# Which replacements suit a minibinder against a uS5 acetyltransferase?

The target is [ribosomal protein uS5]-alanine N-acetyltransferase from Yersiniaceae: MELAVTGASFYLKILGPEDTAIVHAYFRDNAGHLAPWEPLRPADFYSTETLRKRLTNAFDEAAAGTAFQFGIISRETGDMLGACNFTGIARGAFQACHLGYSVAENEQGKGLMHRALETAISYLFREQGLHRIMASYIPDNVKSERVLHRLGFEREGYARSYLKIAGRWQDHVLTALINPQDNA

The starting design is a 90-residue minibinder: MTKEERLALFKNPAFQNIMDQLKDGKSRKDVSSMGRAFVKYRKLAPEIKKEMLEFLDEFERRRAEGASDEELRALVEKAMERLKRLAEAQ

Predicted complex (target, then binder):
């Protein structure tokens, strides 16, 4: 499944096992600048075999409607430029999920993530019927703060010792975006 | 493949959601493409794989021809019946 981004040189794709090579290259090439903002991983986490199994599961979750892991794919090169991950989808009275995202180092500062997330969020609200999307960021992560603020995410709280990132339990600012076309 | 392995398909959450959305979903085109990827990404008994692909071909053709929601739902239900028979066969 692919989502077109109007006027963009990239599109969004539900990642699957066929994408193992470009996903492997993305994490290999971007490990350094992503490391402060990500959990520590086992040595084999990015091996081709482990990654193929993880991507097969990610596709199955998208097919089941329980998570959507989008790769941001260049139309010119076919390379992965970033990721938009919507996880922990719960239905019924909740109709909400968690958002995580990352962008390639050489794609920073180009407005790519804003356009990608705008498209993906619209899909989650319109096609998947979600009411609420939650995102959190480490307070020092000013780039994430700006992206979320521009998308209309509003602060709801401050979570002490929220996630173990880069080997340390770190505080996060908690934000959410409410579907403007749902009970507005 | 054992009978148990063939029948496990019907309990798979991805399969269930794909078939449910083909019956009732607004995004049937996107869901049928996910159905094809589902078949591609896993080991299915050859007769079940063939039936799934033929069903998806027929579904897409009937939808493109302007089949009603009732007709498309009936097509999905008949496909489910055929898949169950194939999964239960020895």
């Amino acid at each position: 499944m692919e989502l077109a981004v109007t006027g963009a040189s990239f599109y969004l794709k539900i990642l699957g096992p066929e994408d193992t090579a470009i996903v492997h290259a993305y994490f290999r090439d971007n490990a350094g600048h992503l490391a402060p903002w990500e959990p520590l991983r086992p040595a084999d986490f990015y091996s081709t075999e482990t990654l193929r199994k993880r991507l097969t599961n990610a596709f199955d979750e998208a097919a089941a409607g329980t998570a959507f892991q989008f790769g941001i794919i260049s139309r010119e090169t076919g390379d992965m430029l970033g990721a938009c991950n919507f996880t922990g989808i719960a239905r019924g009275a909740f109709q909400a999920c968690h958002l995580g995202y990352s962008v390639a180092e050489n794609e920073q500062g180009k407005g790519l993530m804003h356009r990608a997330l705008e498209t993906a969020i619209s899909y989650l609200f319109r096609e998947q019927g979600l009411h609420r999307i939650m995102a959190s960021y480490i307070p020092d992560n000013v780039k994430s703060e700006r992206v979320l603020h521009r998308l209309g995410f509003e602060r709801e709280g401050y979570a002490r010792s929220y996630l173990k990132i880069a080997g340390r339990w770190q505080d996060h600012v908690l934000t959410a975006l409410i579907n403007p076309q749902d009970n507005a | 493949m054992t009978k148990e392995e063939r029948l496990a398909l019907f309990k798979n959450p991805a399969f269930q959601n794909i078939m449910d959305q083909l019956k009732d979903g607004k995004s049937r085109k996107d869901v049928s493409s996910m159905g094809r990827a589902f078949v591609k990404y896993r080991k299915l008994a050859p007769e079940i794989k063939k039936e799934m692909l033929e069903f998806l071909d027929e579904f897409e053709r009937r939808r493109a021809e302007g089949a009603s929601d009732e007709e498309l739902r009936a097509l999905v239900e008949k496909a489910m019946e055929r898949l169950k028979r194939l999964a239960e066969a020895q």

The site on the target includes the N-terminal residues Met1 to Leu3, a strand and loop around Ile14 to Glu18, a helical stretch from Phe59 to Ala64, and the helical residues Tyr123 and Glu127. All structures and outcomes here are computed predictions, not experimental findings. Each trial is compared with the running best, initially the starting design.

## Trial 1: Asn17Asp

Does Asn17Asp strengthen binding to the target?

Result: No, predicted binding gets weaker. Asn17, in binder helix 2, hydrogen-bonds to the backbone of target Ala63 and touches Ala64. The variant has no reliable placement, perhaps because aspartate cannot donate that hydrogen bond. Asn17 stays.

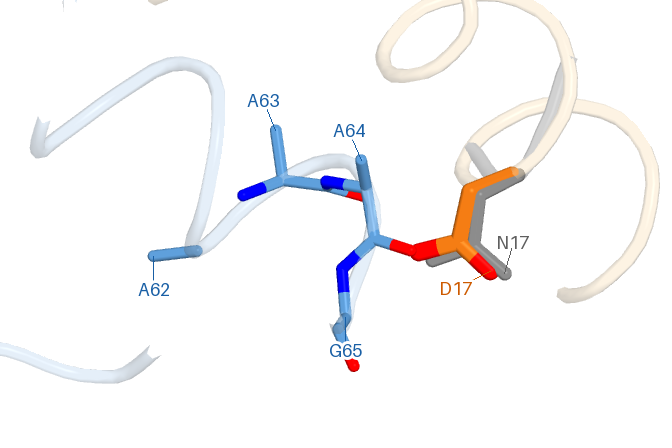
Asn17Asp overlaid on the earlier pose near target Ala63 and Ala64, with the old side chain gray, the new one orange and target residues blue. Only one of the repeated predictions is pictured each time, with dashes for its possible hydrogen bonds; the discussion ignores those that don't recur across predictions.

## Trial 2: Asp30Tyr

Would Asp30Tyr tighten or loosen the grip on the target?

Result: Tighten it greatly, the model predicts. In binder helix 3, aspartate touches only target Met1, whereas tyrosine also reaches Leu3, Tyr123 and Glu127. The ring probably covers nonpolar surface that the short acid leaves exposed. Binder Ser27, Met34 and Phe38 gain contacts too, and this variant becomes the running best.

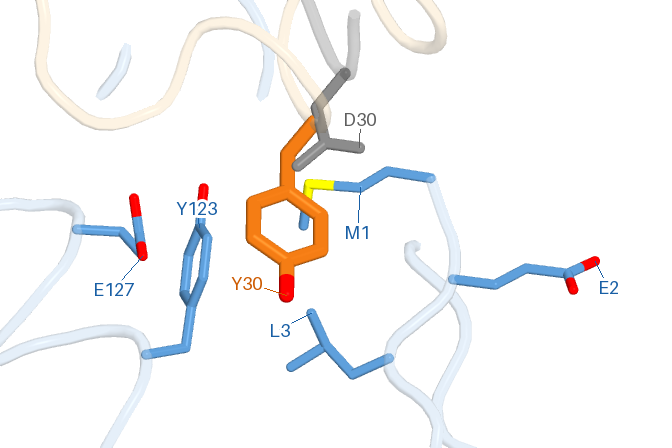
Asp30Tyr with target Met1, Leu3, Tyr123 and Glu127.

## Trial 3: Arg42Glu

Does Arg42Glu hurt binding?

Result: Yes, predicted binding suffers badly. Arg42, in a binder loop, forms a salt bridge with target Asp60. Glutamate likely turns that attraction into repulsion, and no dependable complex emerges. Arg42 stays.

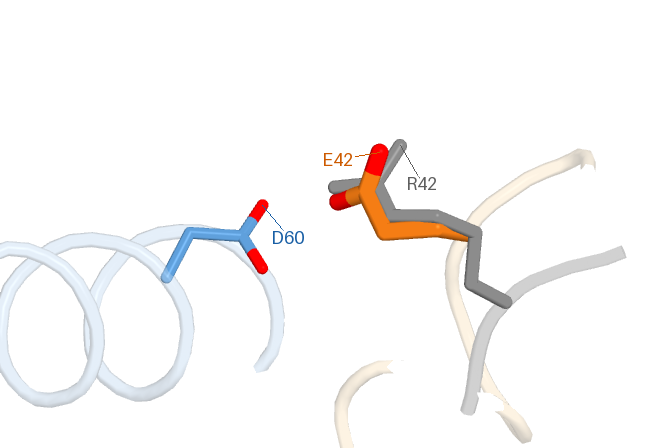
Arg42Glu with target Asp60.

## Trial 4: Ser32Val + Ala37Leu

Is binding stronger or weaker with Ser32Val + Ala37Leu?

Result: Stronger, by prediction. Both sit in binder helix 3. Position 32 has no lasting target contact before or after, while position 37 keeps touching target Phe59. Binder Ser33 newly meets target Met1 and hydrogen-bonds to its backbone. Leucine may cover the Phe59 ring better, but this trial cannot separate the replacements. Both are carried forward.

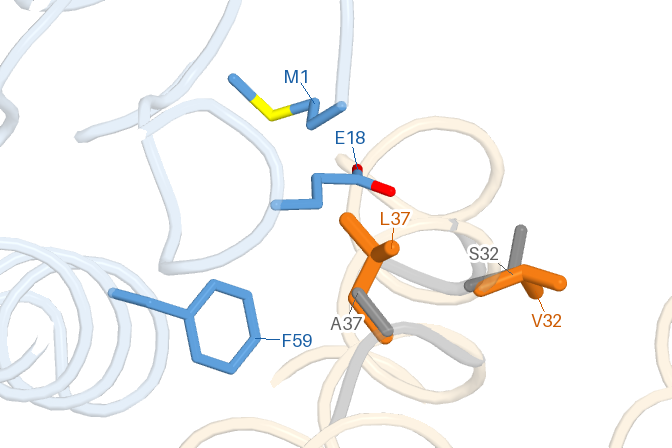
Ser32Val + Ala37Leu with target Met1, Glu18 and Phe59.

## Trial 5: Arg42Leu

Does Arg42Leu retain, exceed or fall short of the binding of the running best?

Result: It is predicted to fall short. The binder loop loses its salt bridge to target Asp60, and leucine finds no stable contact in return. Binder Ser33 also loses its hydrogen bond. The setback is milder than with glutamate, plausibly because leucine adds no repulsion. Arg42 stays.

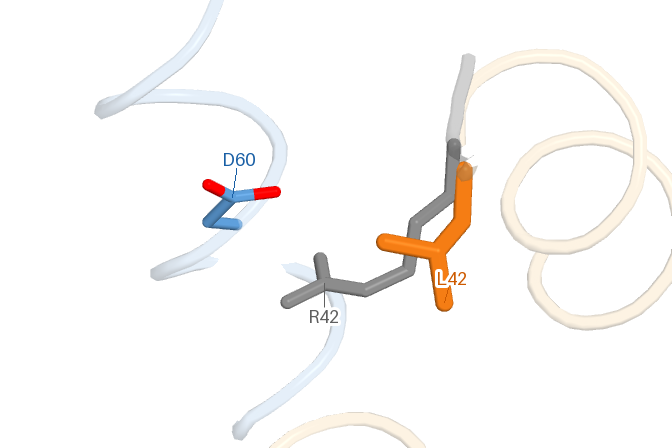
Arg42Leu with target Asp60.

## Trial 6: Ala14Lys

Does Ala14Lys leave binding intact?

Result: No, it severely impairs predicted binding. Ala14, in binder helix 2, lies against target Ala63 and Ala64. With lysine the binder cannot be placed reliably, suggesting too little room for a long, charged side chain. The replacement is dropped.

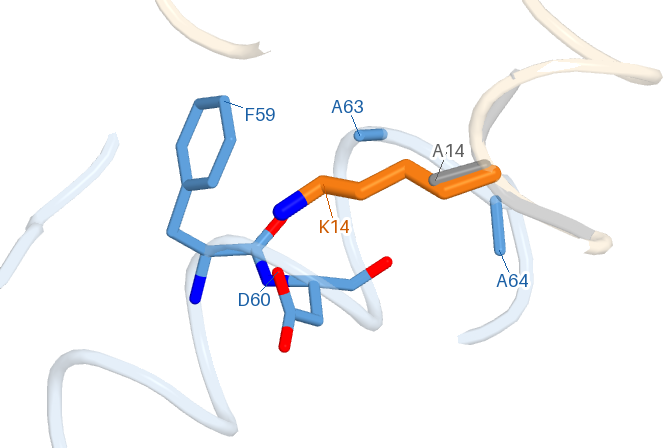
Ala14Lys overlaid on the earlier pose near target Ala63 and Ala64.

## Trial 7: Ser33Arg + Ala45Pro

Does Ser33Arg + Ala45Pro strengthen binding?

Result: No, computed binding gets much weaker. In binder helix 3, arginine gives up serine's packing and hydrogen bond with target Met1, and binder Tyr30 loses touch with target Leu3. Binder loop position 45 has no persistent contact either way, though proline could alter the backbone, so either replacement may contribute. Neither is kept.

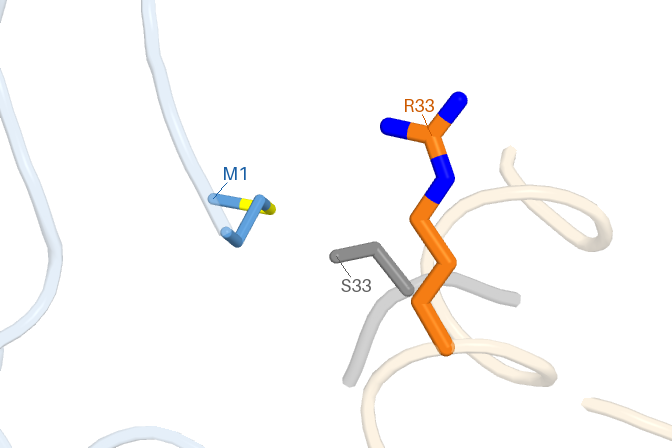
Ser33Arg with target Met1.

## Trial 8: Ser27Tyr + Tyr30Glu

Would Ser27Tyr + Tyr30Glu tighten or loosen the grip?

Result: Loosen it sharply, in the model. Ser27, in a binder loop, hydrogen-bonds to the side chain and backbone of target Glu127, which binder Tyr30 also touches. The variant's position is uncertain. Crowding at 27, loss of the ring at 30 or repulsion from Glu127 could each matter. Both replacements are dropped.

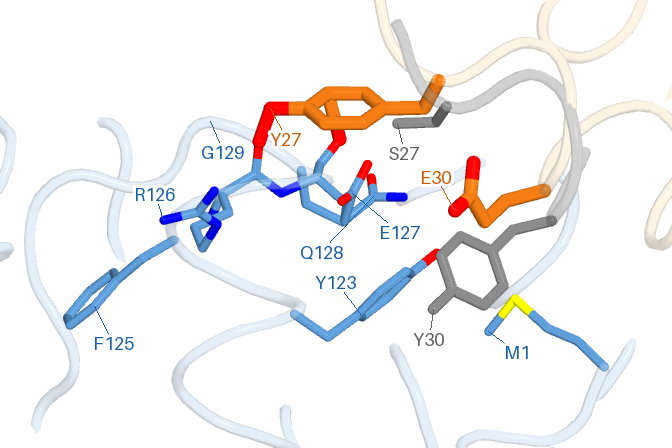
Ser27Tyr + Tyr30Glu with target Met1, Tyr123 and Glu127.

## Trial 9: Met34Val + Arg42Asp

Does Met34Val + Arg42Asp hurt binding?

Result: Yes, predicted binding suffers heavily. Met34, in binder helix 3, reaches target Met1, Ile14, Phe59, Ala62 and Ala63. Valine may be too short for that space, while aspartate at 42 may repel target Asp60, arginine's partner. No convincing complex forms in the model, and neither replacement is kept.

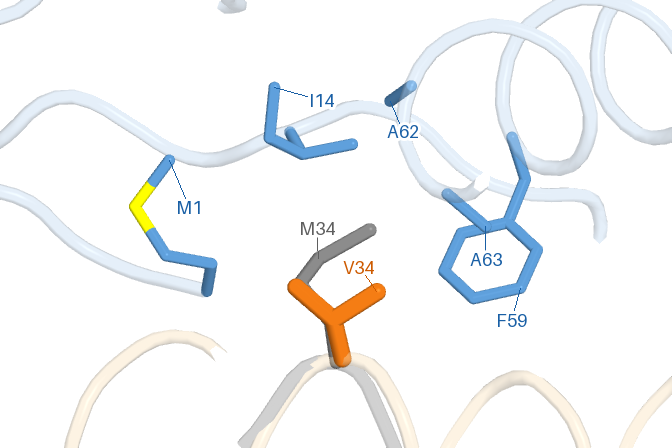
Met34Val with target Met1, Ile14, Phe59, Ala62 and Ala63.

## Trial 10: Phe38Gln

Which word fits the binding of Phe38Gln, stronger or weaker?

Result: Much weaker, as computed. Phe38, in binder helix 3, rests against target Phe59. Polar glutamine is probably a poor partner for that ring, and the binder's placement becomes unreliable. Phe38 stays.

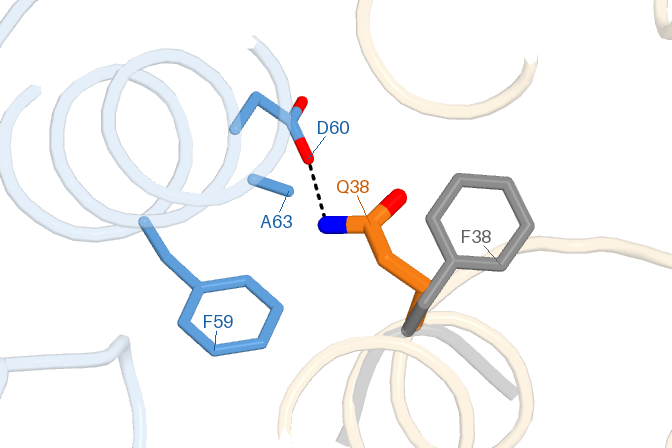
Phe38Gln with target Phe59, Asp60 and Ala63.

## Trial 11: Asn17His + Arg42Tyr

Does Asn17His + Arg42Tyr match, exceed or fall short of the running best?

Result: Its predicted binding falls far short. Histidine touches target Ala64 and Gly65 and hydrogen-bonds to Gln128, while binder Gln21 gains bonds to target Glu127 and Gln128. However, the bond to target Ala63 disappears, and tyrosine only grazes target Asp60. Binder Ser33 and Phe38 lose their contacts too. The losses apparently outweigh the new bonds, and the pair is dropped.

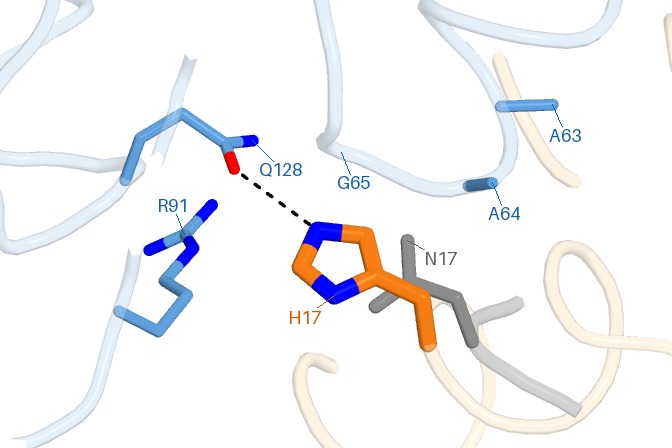
Asn17His with target Ala63, Ala64, Gly65 and Gln128.

## Trial 12: Ala14Glu + Tyr41Phe

Does Ala14Glu + Tyr41Phe leave binding intact?

Result: No, modelled binding is greatly impaired. Tyr41, in binder helix 3, contacts target Gly16, Pro17, Glu18 and Phe59 and hydrogen-bonds to Glu18. Phenylalanine lacks its hydroxyl, and glutamate at 14 may crowd target Ala63 and Ala64. Either could explain why no trustworthy pose appears. Neither is kept.

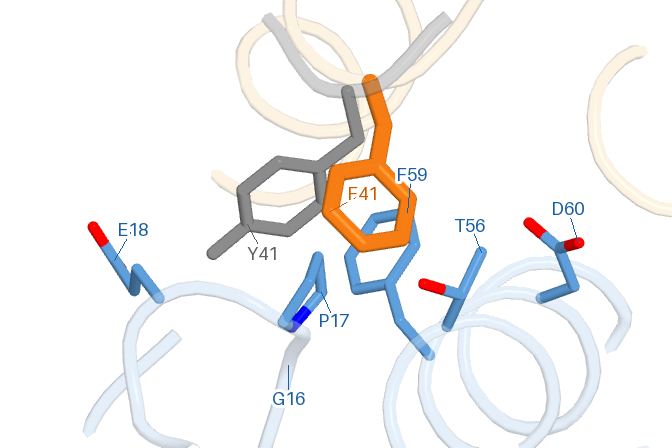
Tyr41Phe overlaid on the earlier pose near target Pro17, Glu18 and Phe59.

## Trial 13: Phe38Ile + Tyr41Ile

Does Phe38Ile + Tyr41Ile strengthen binding?

Result: No, predicted binding gets far weaker. Binder helix 3 loses two rings that meet target Phe59, along with the hydroxyl near target Glu18, and the bound arrangement becomes uncertain. Hydrophobicity alone seems insufficient at one or both positions. The running best is unchanged.

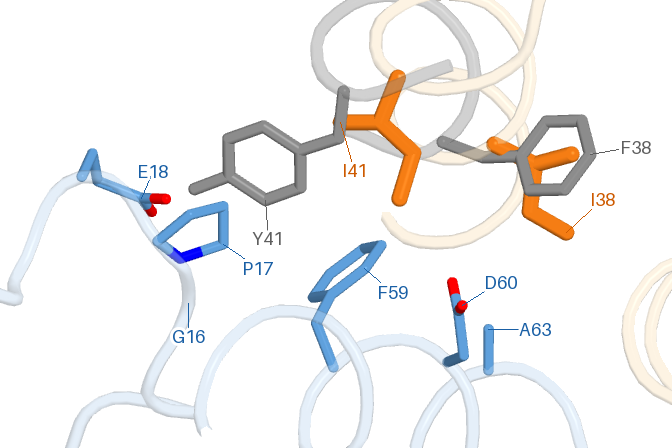
Phe38Ile + Tyr41Ile with target Pro17, Glu18 and Phe59.

## Trial 14: Tyr30Gln

Would Tyr30Gln tighten or loosen the grip?

Result: Loosen it greatly, by prediction. Like the original aspartate, glutamine reaches only target Met1, giving up Leu3, Tyr123 and Glu127. Binder Ser33 also parts from Met1. This supports the idea that position 30 benefits from the ring, beyond simply shedding a negative charge. Tyr30 stays.

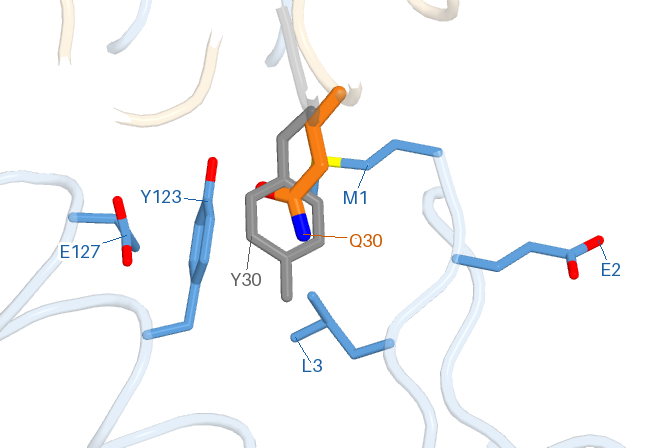
Tyr30Gln with target Met1, Leu3, Tyr123 and Glu127.

## Trial 15: Lys40Ile

Is Lys40Ile harmful to binding?

Result: Yes, computed binding drops steeply. Lys40, in binder helix 3, forms a salt bridge with target Glu18. Isoleucine cannot pair with that charge, which may be why the model cannot settle on a complex. Lys40 stays.

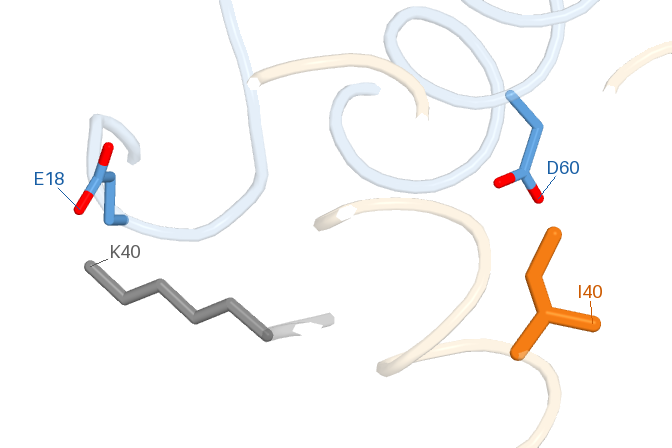
Lys40Ile overlaid on the earlier pose near target Glu18 and Asp60.

## Trial 16: Ala14Gly

Is binding stronger or weaker with Ala14Gly?

Result: Stronger, the model predicts. Glycine only brushes target Ala63 and Ala64, where alanine lies against them, so the contacts do not explain the gain. Less bulk may let binder helix 2 sit more comfortably, consistent with the poor showing of the lysine and glutamate variants. This becomes the running best.

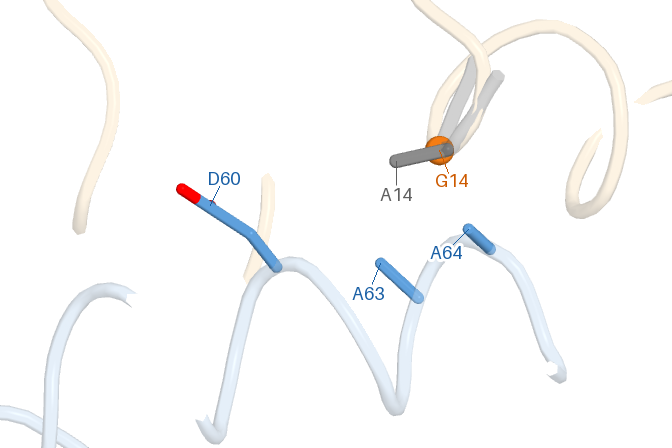
Ala14Gly with target Asp60, Ala63 and Ala64.

## Trial 17: Leu37Gly

Does Leu37Gly retain, exceed or fall short of the binding of the running best?

Result: It is expected to fall short. In the running best, Leu37 contacts target Met1 and Phe59. Glycine scarcely reaches Phe59, and binder Phe38 loses that contact as well. Reduced nonpolar coverage and a more flexible helix 3 are plausible causes. Leu37 stays.

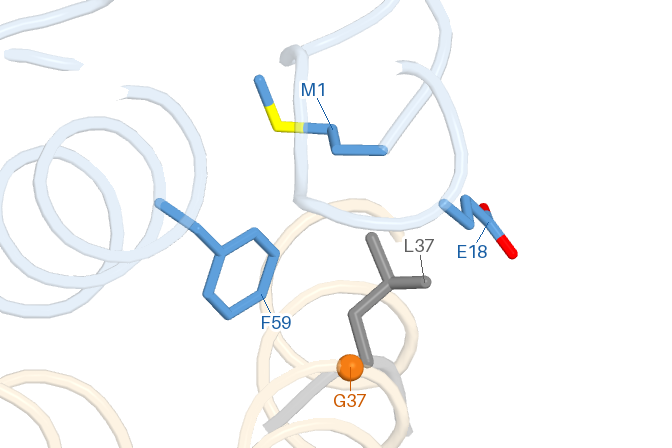
Leu37Gly with target Met1, Glu18 and Phe59.

## What does this target want from a binder?

The overall best carries Ala14Gly + Asp30Tyr + Ser32Val + Ala37Leu and is predicted to bind far better than the start: MTKEERLALFKNPGFQNIMDQLKDGKSRKYVVSMGRLFVKYRKLAPEIKKEMLEFLDEFERRRAEGASDEELRALVEKAMERLKRLAEAQ

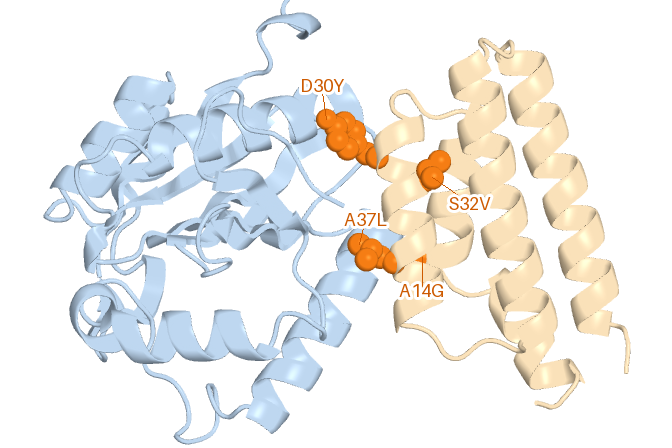
The final complex, with the target pale blue, the binder pale orange and side chains that differ from the start as orange spheres.

The predictions favor a largely nonpolar face on binder helix 3. Tyr30 spans target Met1, Leu3, Tyr123 and Glu127, while Met34, Leu37, Phe38 and Tyr41 gather around target Phe59. Single replacements support rings at 30 and 38 and a substantial nonpolar side chain at 37; the case for Met34 and Tyr41 rests on contacts and paired replacements.

Around that face, they favor Asn17 bonding to the backbone of target Ala63, Lys40 pairing with target Glu18 and, less certainly, small hydrogen-bonding serines at binder positions 27 and 33. Arg42 outperforms every variant that replaces it, although its salt bridge to target Asp60 is not among the final design's contacts. Binder position 14 does best as glycine.

The predictions argue against bulk at 14, acids at 17 or 42, polar substitutes for the rings at 30 and 38, glycine at 37, and removing the positive charges at 40 and 42.